Mutating a minibinder against a STAS/SEC14 domain-containing protein

The surface this binder covers is a largely helical patch of nonpolar, polar and charged residues on its target, a STAS/SEC14 domain-containing protein from Pseudomonadota. The 64-residue minibinder lays two helices across it. All structures and outcomes here are computed, and none has been tested experimentally.

Target sequence: MACELVWEPEGVLSKFSGRISGTEFLDTVARIQSDARYDDARYVIHDLSAVATDEISDAVLTELSILHFGACASCPNCRVVFVTTDAALSERVERILMAPKMKSYDVEIRPTVVEARDWLDTQPQLLRLSDVMGFWSR

Starting binder: NEESEAKARRRRRIARWILNLAELAADIRKEMKDDDDDDDDEELLKSIQKVIEKKEERLKELDQ

Backbone model:
């Protein structure tokens, strides 16, 4: 598995390449969400444009939706963008991560990182708990 | 010290993740009692428990 995490001032870019198993993808998400920098991140961009083969199944995306729901209570400030042109992966992401029961983060799909950043730039900033809960989170 | 405060903040966020997921699981269990048979709900509960276990393990790692 080849994944490069690029932490940026306002968010994180995970760049995947080659063959990606569901376990490897979920481990990357776990590493991101466990990092202290995630607490105030405005976005996660999963760049899958260089992936030749993915095993990101319905079950993997269902687990991701649970991770999003859990994380949203302590990091409500984040949006997620999948960068891919794979129609089958896009259909699975749309169906599973935007399901009515598991609403949490806004999830979007764009064909390139540039377009992902353009979409993020048009979005209003979400509330950070550190900005308001610092007084009451004792 | 700065490192100790960051670790404490991190622990609190993981605890909130666990509580949020536990609350979701409780809501789903109530729904199963009021709803028709739904194998999707049972699989969802299994997935939630799996994530909770991962987060609990992460919490233990922070204490090491």
């Amino acid at each position: 598995m080849a994944c490069e995490l690029v932490w940026e001032p306002e968010g994180v870019l995970s760049k995947f390449s080659g063959r990606i198993s569901g376990t490897e993808f979920l481990d990357t998400v776990a590493r991101i969400q466990s990092d202290a920098r995630y607490d105030d991140a405005r976005y996660v961009i999963h760049d899958l444009s260089a992936v030749a083969t993915d095993e990101i199944s319905d079950a993997v995306l269902t687990e991701l939706s649970i991770l999003h729901f859990g994380a949203c209570a302590s990091c409500p400030n984040c949006r997620v963008v999948f960068v891919t042109t794979d129609a089958a992966l896009s259909e699975r992401v749309e169906r599973i991560l935007m399901a009515p029961k598991m609403k949490s983060y806004d999830v979007e799909i764009r064909p390139t990182v540039v377009e992902a950043r353009d979409w993020l730039d048009t979005q209003p900033q979400l509330l950070r708990l550190s900005d308001v809960m610092g007084f009451w989170s004792r | 010290n700065e490192e100790s405060e960051a670790k404490a903040r991190r622990r609190r966020r993981i605890a909130r993740w666990i509580l949020n997921l536990a609350e979701l699981a409780a809501d789903i269990r109530k729904e199963m009692k009021d709803d028709d048979d739904d194998d999707d709900d049972e699989e969802l509960l299994k997935s939630i428990q799996k994530v909770i276990e991962k987060k609990e393990e992460r919490l233990k790692e922070l204490d090491q």

Each mutant is made from and compared with the baseline, the best design so far. Mutated positions always belong to the binder.

1. Could D to Y at position 41, where the second helix forms a salt bridge with target K101, cost the binder some grip? Prediction: Yes, the modelled grip loosens. The mutant has no reliable placement on the target, possibly because neutral Y cannot replace the charge pairing.

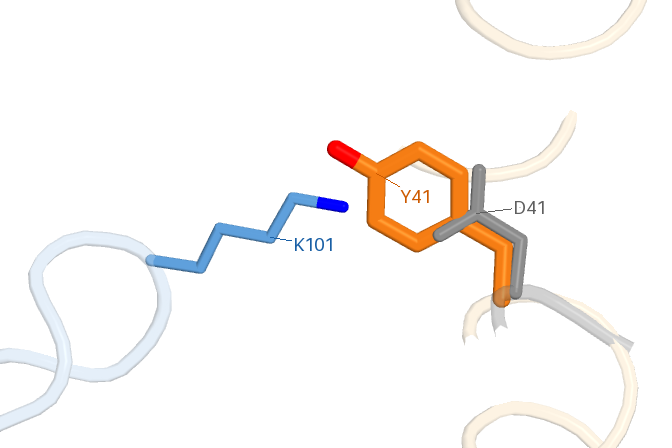
D (gray) to Y (orange) at position 41 beside target K101 (blue), with the mutant overlaid on the baseline's pose. The close-ups each come from a single predicted structure, whose polar contacts are dashed; only those that persist from model to model count as bonds in the text.

2. Binder R16, on the first helix, rests against target S74, while binder S47 grazes target I66. Do R to D at position 16 and S to R at position 47 favour or disfavour binding? Prediction: They are expected to disfavour it. The bound arrangement is uncertain, so contacts cannot tell which mutation is responsible.

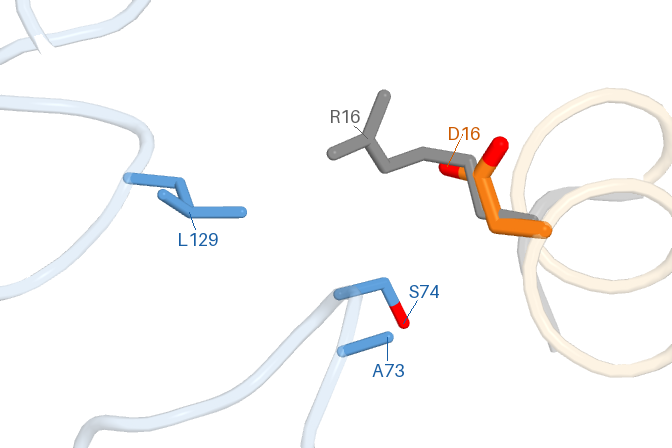
R to D at position 16, with target A73, S74 and L129.

3. Binder R10 hydrogen-bonds to the target backbone at Q33 and S34, touches target A36 and pairs with target D39. Would R to H at position 10, with S to W at position 47 beside target I66, hurt how the binder sticks? Prediction: Yes, it is predicted to hurt. No dependable pose emerges. Shorter, mostly neutral H may forfeit the salt bridge, or bulky W may fit poorly.

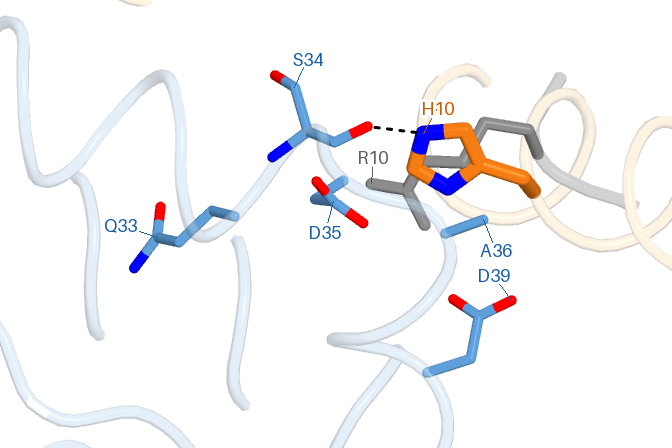
R to H at position 10, with target Q33, S34, A36 and D39.

4. This mutant combines R to I at position 16, W to N at position 17 and S to L at position 47. R touches target S74, W lies against target Q33, G70 and A71 and hydrogen-bonds to S74, and S skims target I66. Could the mutations cost some grip? Prediction: No, the computed grip tightens, and this becomes the baseline. I16 meets target A73 and S74, N17 keeps target G70 and the S74 hydrogen bond, and L47 reaches target T62, although binder R13 loses some contact. Added nonpolar packing may explain the gain, but no single mutation can be credited.

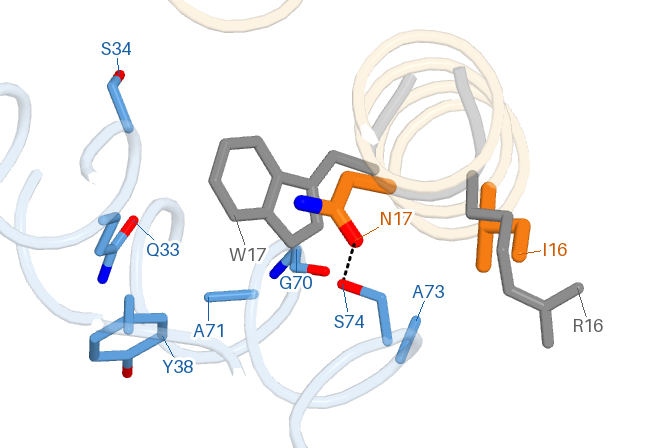
R to I at position 16 and W to N at position 17, with target G70, A73 and S74.

5. Binder N17 contacts target G70 and S74, and binder L24 sits against target F69 and M102. Do N to H at position 17 and L to I at position 24 favour or disfavour binding? Prediction: They do neither in the model, so the baseline stays. Both keep their partners, and H17 adds target A71. The swaps probably preserve what matters, hydrogen bonding at one site and nonpolar bulk at the other.

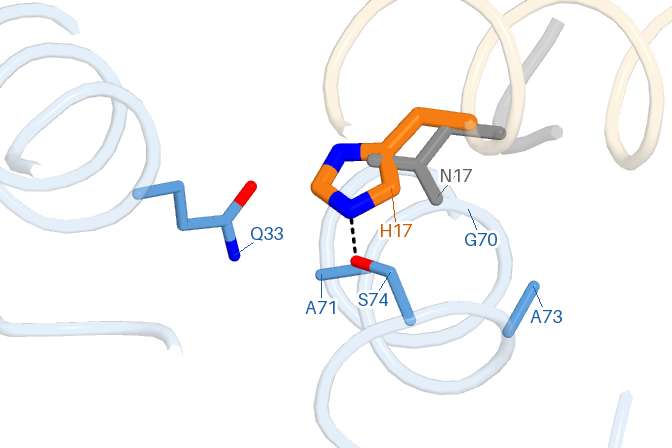
N to H at position 17, with target G70, A71 and S74.

6. Binder N17 and R58 hydrogen-bond to target S74 and S34 respectively, and binder K50 pairs with target E63. Would N to K at position 17, K to L at position 50 and R to Q at position 58 hurt binding? Prediction: Yes, they are predicted to hurt badly. The mutant cannot be placed with confidence. Losing a salt bridge and putting charge against small, neutral target residues are both plausible causes.

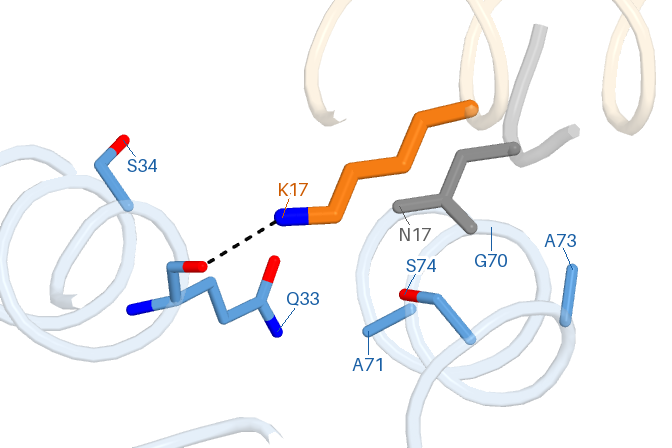
N to K at position 17, with target Q33, G70 and S74.

7. Binder I16 covers target A73 and S74, and binder L47 touches target T62. Could I to K at position 16 and L to N at position 47 cost some grip? Prediction: Yes, the modelled grip loosens. K16 keeps the same neighbours, but N47 only brushes target T62 and I66, and binder K50 stops packing against target E63. Both mutations trade away hydrophobic side chains, which likely suit these spots better.

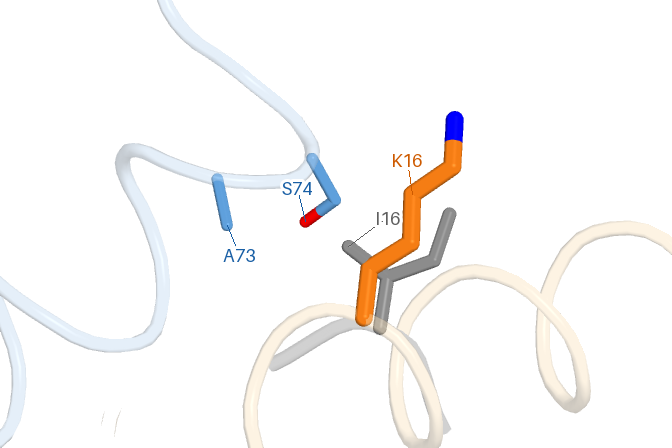
I to K at position 16, with target A73 and S74.

8. Binder N20 lies against target F69 and A73 and hydrogen-bonds to the F69 backbone. Does N to A at position 20 favour or disfavour binding? Prediction: It is expected to favour binding and is carried forward. A20 makes only light contact with those residues, while binder L47 gains target I66 and binder K50 loses its packing against target E63. A small, helix-favouring residue may let the surfaces settle together, outweighing the lost hydrogen bond.

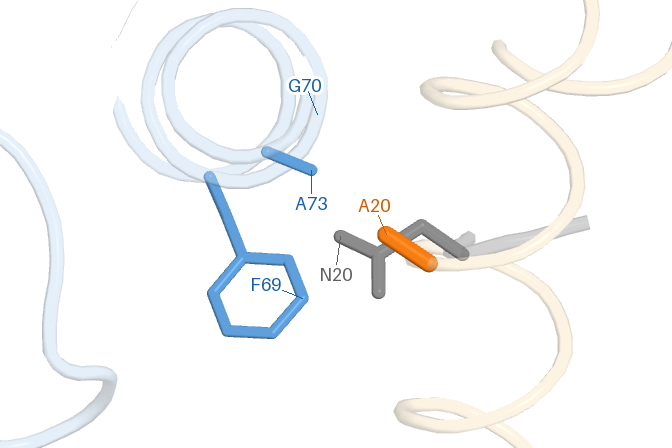
N to A at position 20, with target F69, G70 and A73.

9. Binder E5 has no lasting target contact, and binder R9 grazes target D39. Would E to H at position 5 and R to M at position 9 hurt how the binder sticks? Prediction: No, likely no real effect, and the baseline stands. Neither new residue engages the target, though binder R13 gains contact with target S34 and D39. These positions apparently contribute little in this baseline.

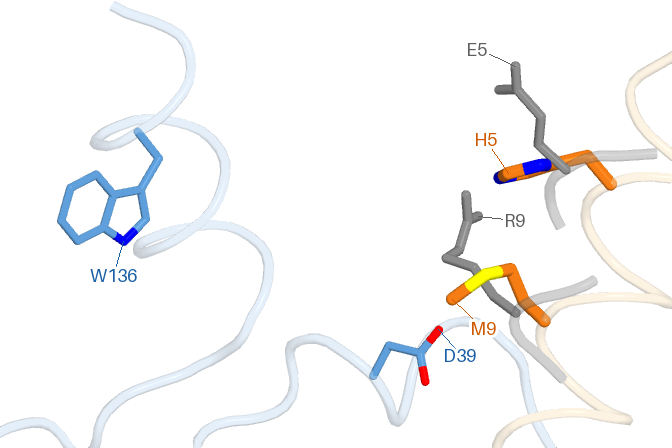
E to H at position 5 and R to M at position 9, with target D39 and W136.

10. Binder L21 presses against target I66 and G70, whereas position 5 is free. Could E to I at position 5 and L to H at position 21 cost some grip? Prediction: Yes, the computed grip loosens. I5 stays clear, while H21 keeps both target neighbours and hydrogen-bonds to their backbone. Burying a polar ring may cost more than those bonds return, though the mutations are not separated.

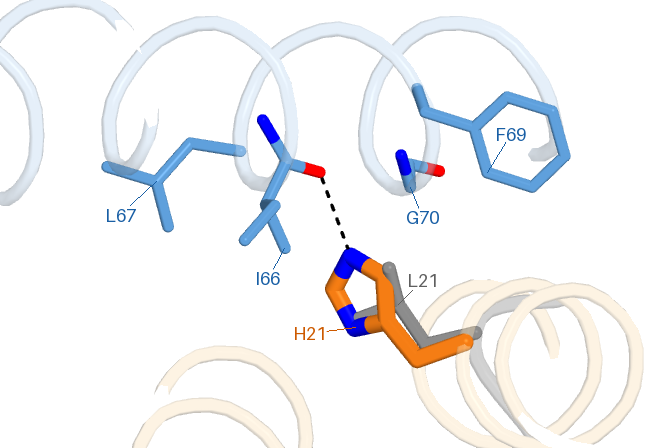
L to H at position 21, with target I66 and G70.

11. Does E to M at position 5, where E has no stable partner on the target, favour or disfavour binding? Prediction: It is expected to do neither, and is not kept. Binder R13 gains a hydrogen bond to the backbone of target S34, but M5 remains off the interface, probably explaining the indifference.

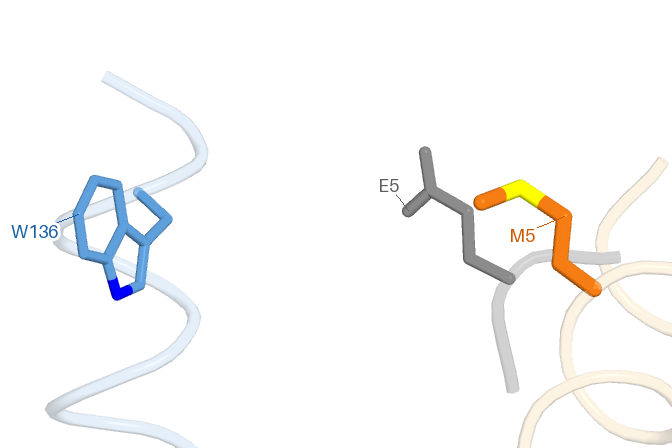
E to M at position 5, with target W136.

12. This mutant has E to D at position 5, L to A at position 21 and K to D at position 55. E is unengaged, L covers target I66 and G70, and K skims target L67. Would the mutations hurt binding? Prediction: Yes, they are predicted to hurt. None of the new residues holds a target contact, and binder L47 loses target I66, although binder K50 regains packing with target E63. As in mutant 10, losing the nonpolar packing of binder L21 is a likely contributor.

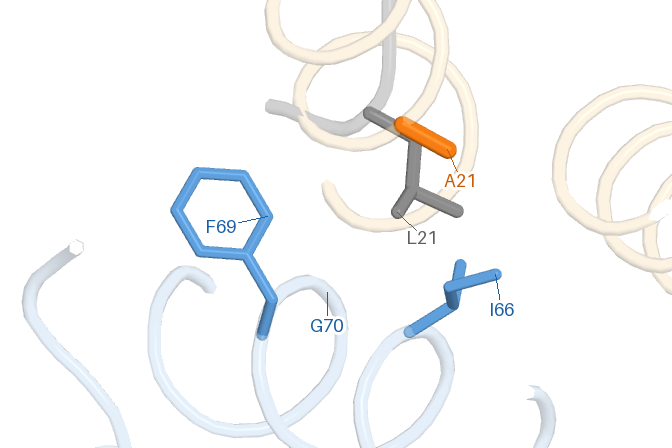
L to A at position 21, with target I66, F69 and G70.

13. Could E to I at position 5, off the interface, and K to R at position 55, where K lightly touches target L67, cost some grip? Prediction: Yes, the modelled grip loosens. I5 stays free, R55 hydrogen-bonds to target Q33 and binder R13 gains packing with target D39, but binder L21 loses target I66. The new polar contacts may not repay that loss, and an effect of I5 cannot be excluded.

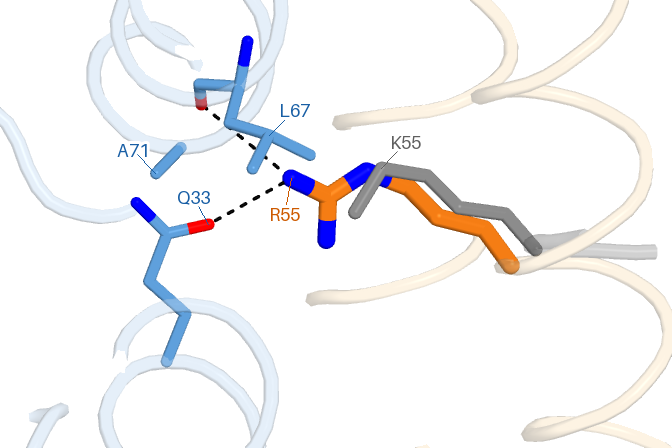
K to R at position 55, with target Q33, L67 and A71.

14. Binder A20 just reaches target F69 and A73, and binder L47 rests on target T62 and I66. Do A to L at position 20 and L to M at position 47 favour or disfavour binding? Prediction: They are expected to disfavour it strongly. L20 meets target A73, and M47 exchanges target I66 for A59 while keeping T62. Binder I16 and L21 lose target A73 and G70 respectively. Bulk at position 20 may prop the surfaces apart, consistent with mutant 8, though M47 could share the blame.

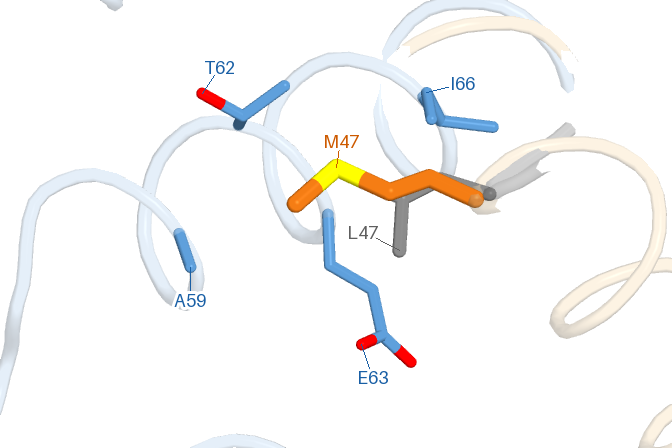
L to M at position 47, with target A59, T62 and I66.

15. Binder R12 has no regular partner, while binder R13 hydrogen-bonds to the target backbone at Q33 and D35, pairs with target D39 and touches target S74. Would R to K at positions 12 and 13 hurt how the binder sticks? Prediction: No, it should actually help greatly, and this becomes the baseline. K12 hydrogen-bonds to the backbone of target F135, K13 retains target Q33 and D39, and both lie against target W136. Binder R9 and I16 also reach target S130 and F135 respectively. Slimmer K side chains may make room for the target's C-terminal segment, despite the like charge of target R138 near binder K12.

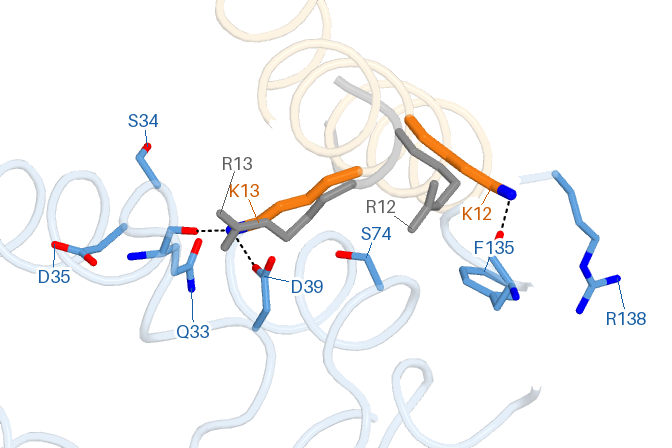
R to K at positions 12 and 13, with target Q33, D39, F135 and R138.

16. Binder I48 sits against target I66, and binder R58 now only grazes target S34. Could I to T at position 48 and R to Q at position 58 cost some grip? Prediction: Yes, the computed grip loosens. Both keep their neighbours, but binder R9 loses its hydrogen bond to target S130, a distant change the local contacts do not explain. Smaller, more polar T probably covers target I66 less well.

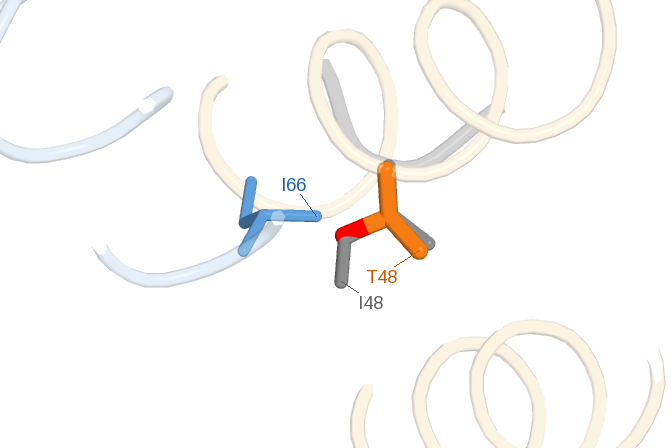
I to T at position 48, with target I66.

17. Binder A15 and K30 make no sustained target contact, and binder R58 skims target S34. Do A to S at position 15, K to A at position 30 and R to Q at position 58 favour or disfavour binding? Prediction: They do neither in the model, and the baseline stays. Contacts at these positions are unchanged. Tolerance of Q58 here suggests that T48 caused the loss in mutant 16.

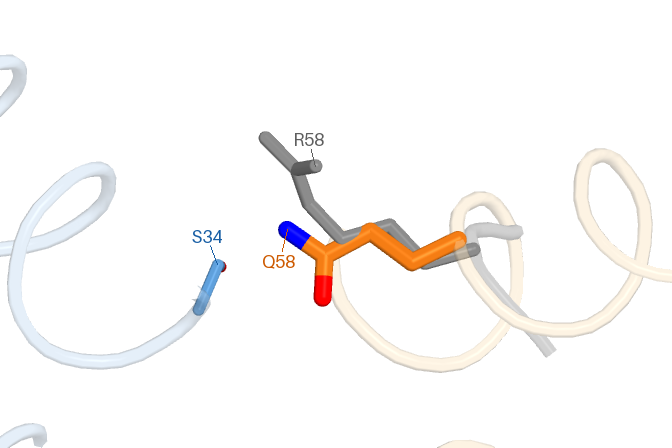
R to Q at position 58, with target S34.

The best design is mutant 15, with a confidently modelled interface and far better predicted binding than the start. It carries R to K at positions 12 and 13, R to I at position 16, W to N at position 17, N to A at position 20 and S to L at position 47.

Final binder: NEESEAKARRRKKIAINILALAELAADIRKEMKDDDDDDDDEELLKLIQKVIEKKEERLKELDQ

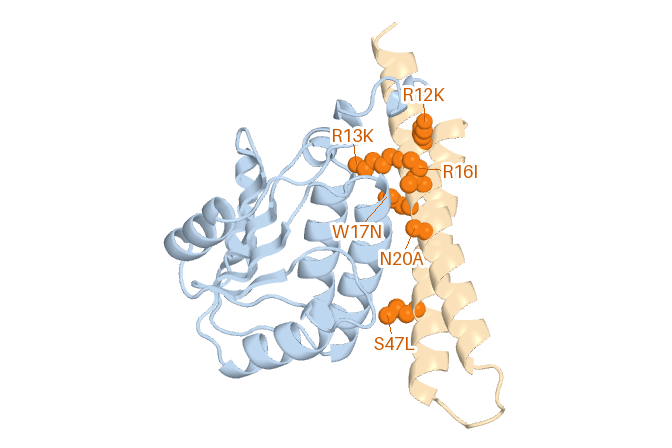
The final complex, with the target pale blue, the binder pale orange and side chains that differ from the start as orange spheres.

The predictions favour a nonpolar core in which binder L21, L44, L47, I48 and V51 surround target I66, and binder L24 covers target F69 and M102. Along the target helix from F69 to S74, they favour hydrophobic I at position 16, a neutral hydrogen-bonding residue such as N or H at position 17, and small A at position 20.

Around this core, the favoured design matches charges: binder D41 with target K101, binder K50 and K54 with target E63, and binder R9 and K13 with target D39. K at positions 12 and 13, tested only together, is preferred to R and accompanies new contact with target F135 and W136. Positions 15, 30 and 58 appear more forgiving.

The predictions argue against giving up the acid at position 41. Less directly, since those mutations come in combinations, they also argue against bulk at position 20 and small or polar residues at positions 21, 47 and 48. An extra hydrogen bond is not expected to make up for poorer nonpolar packing around target I66.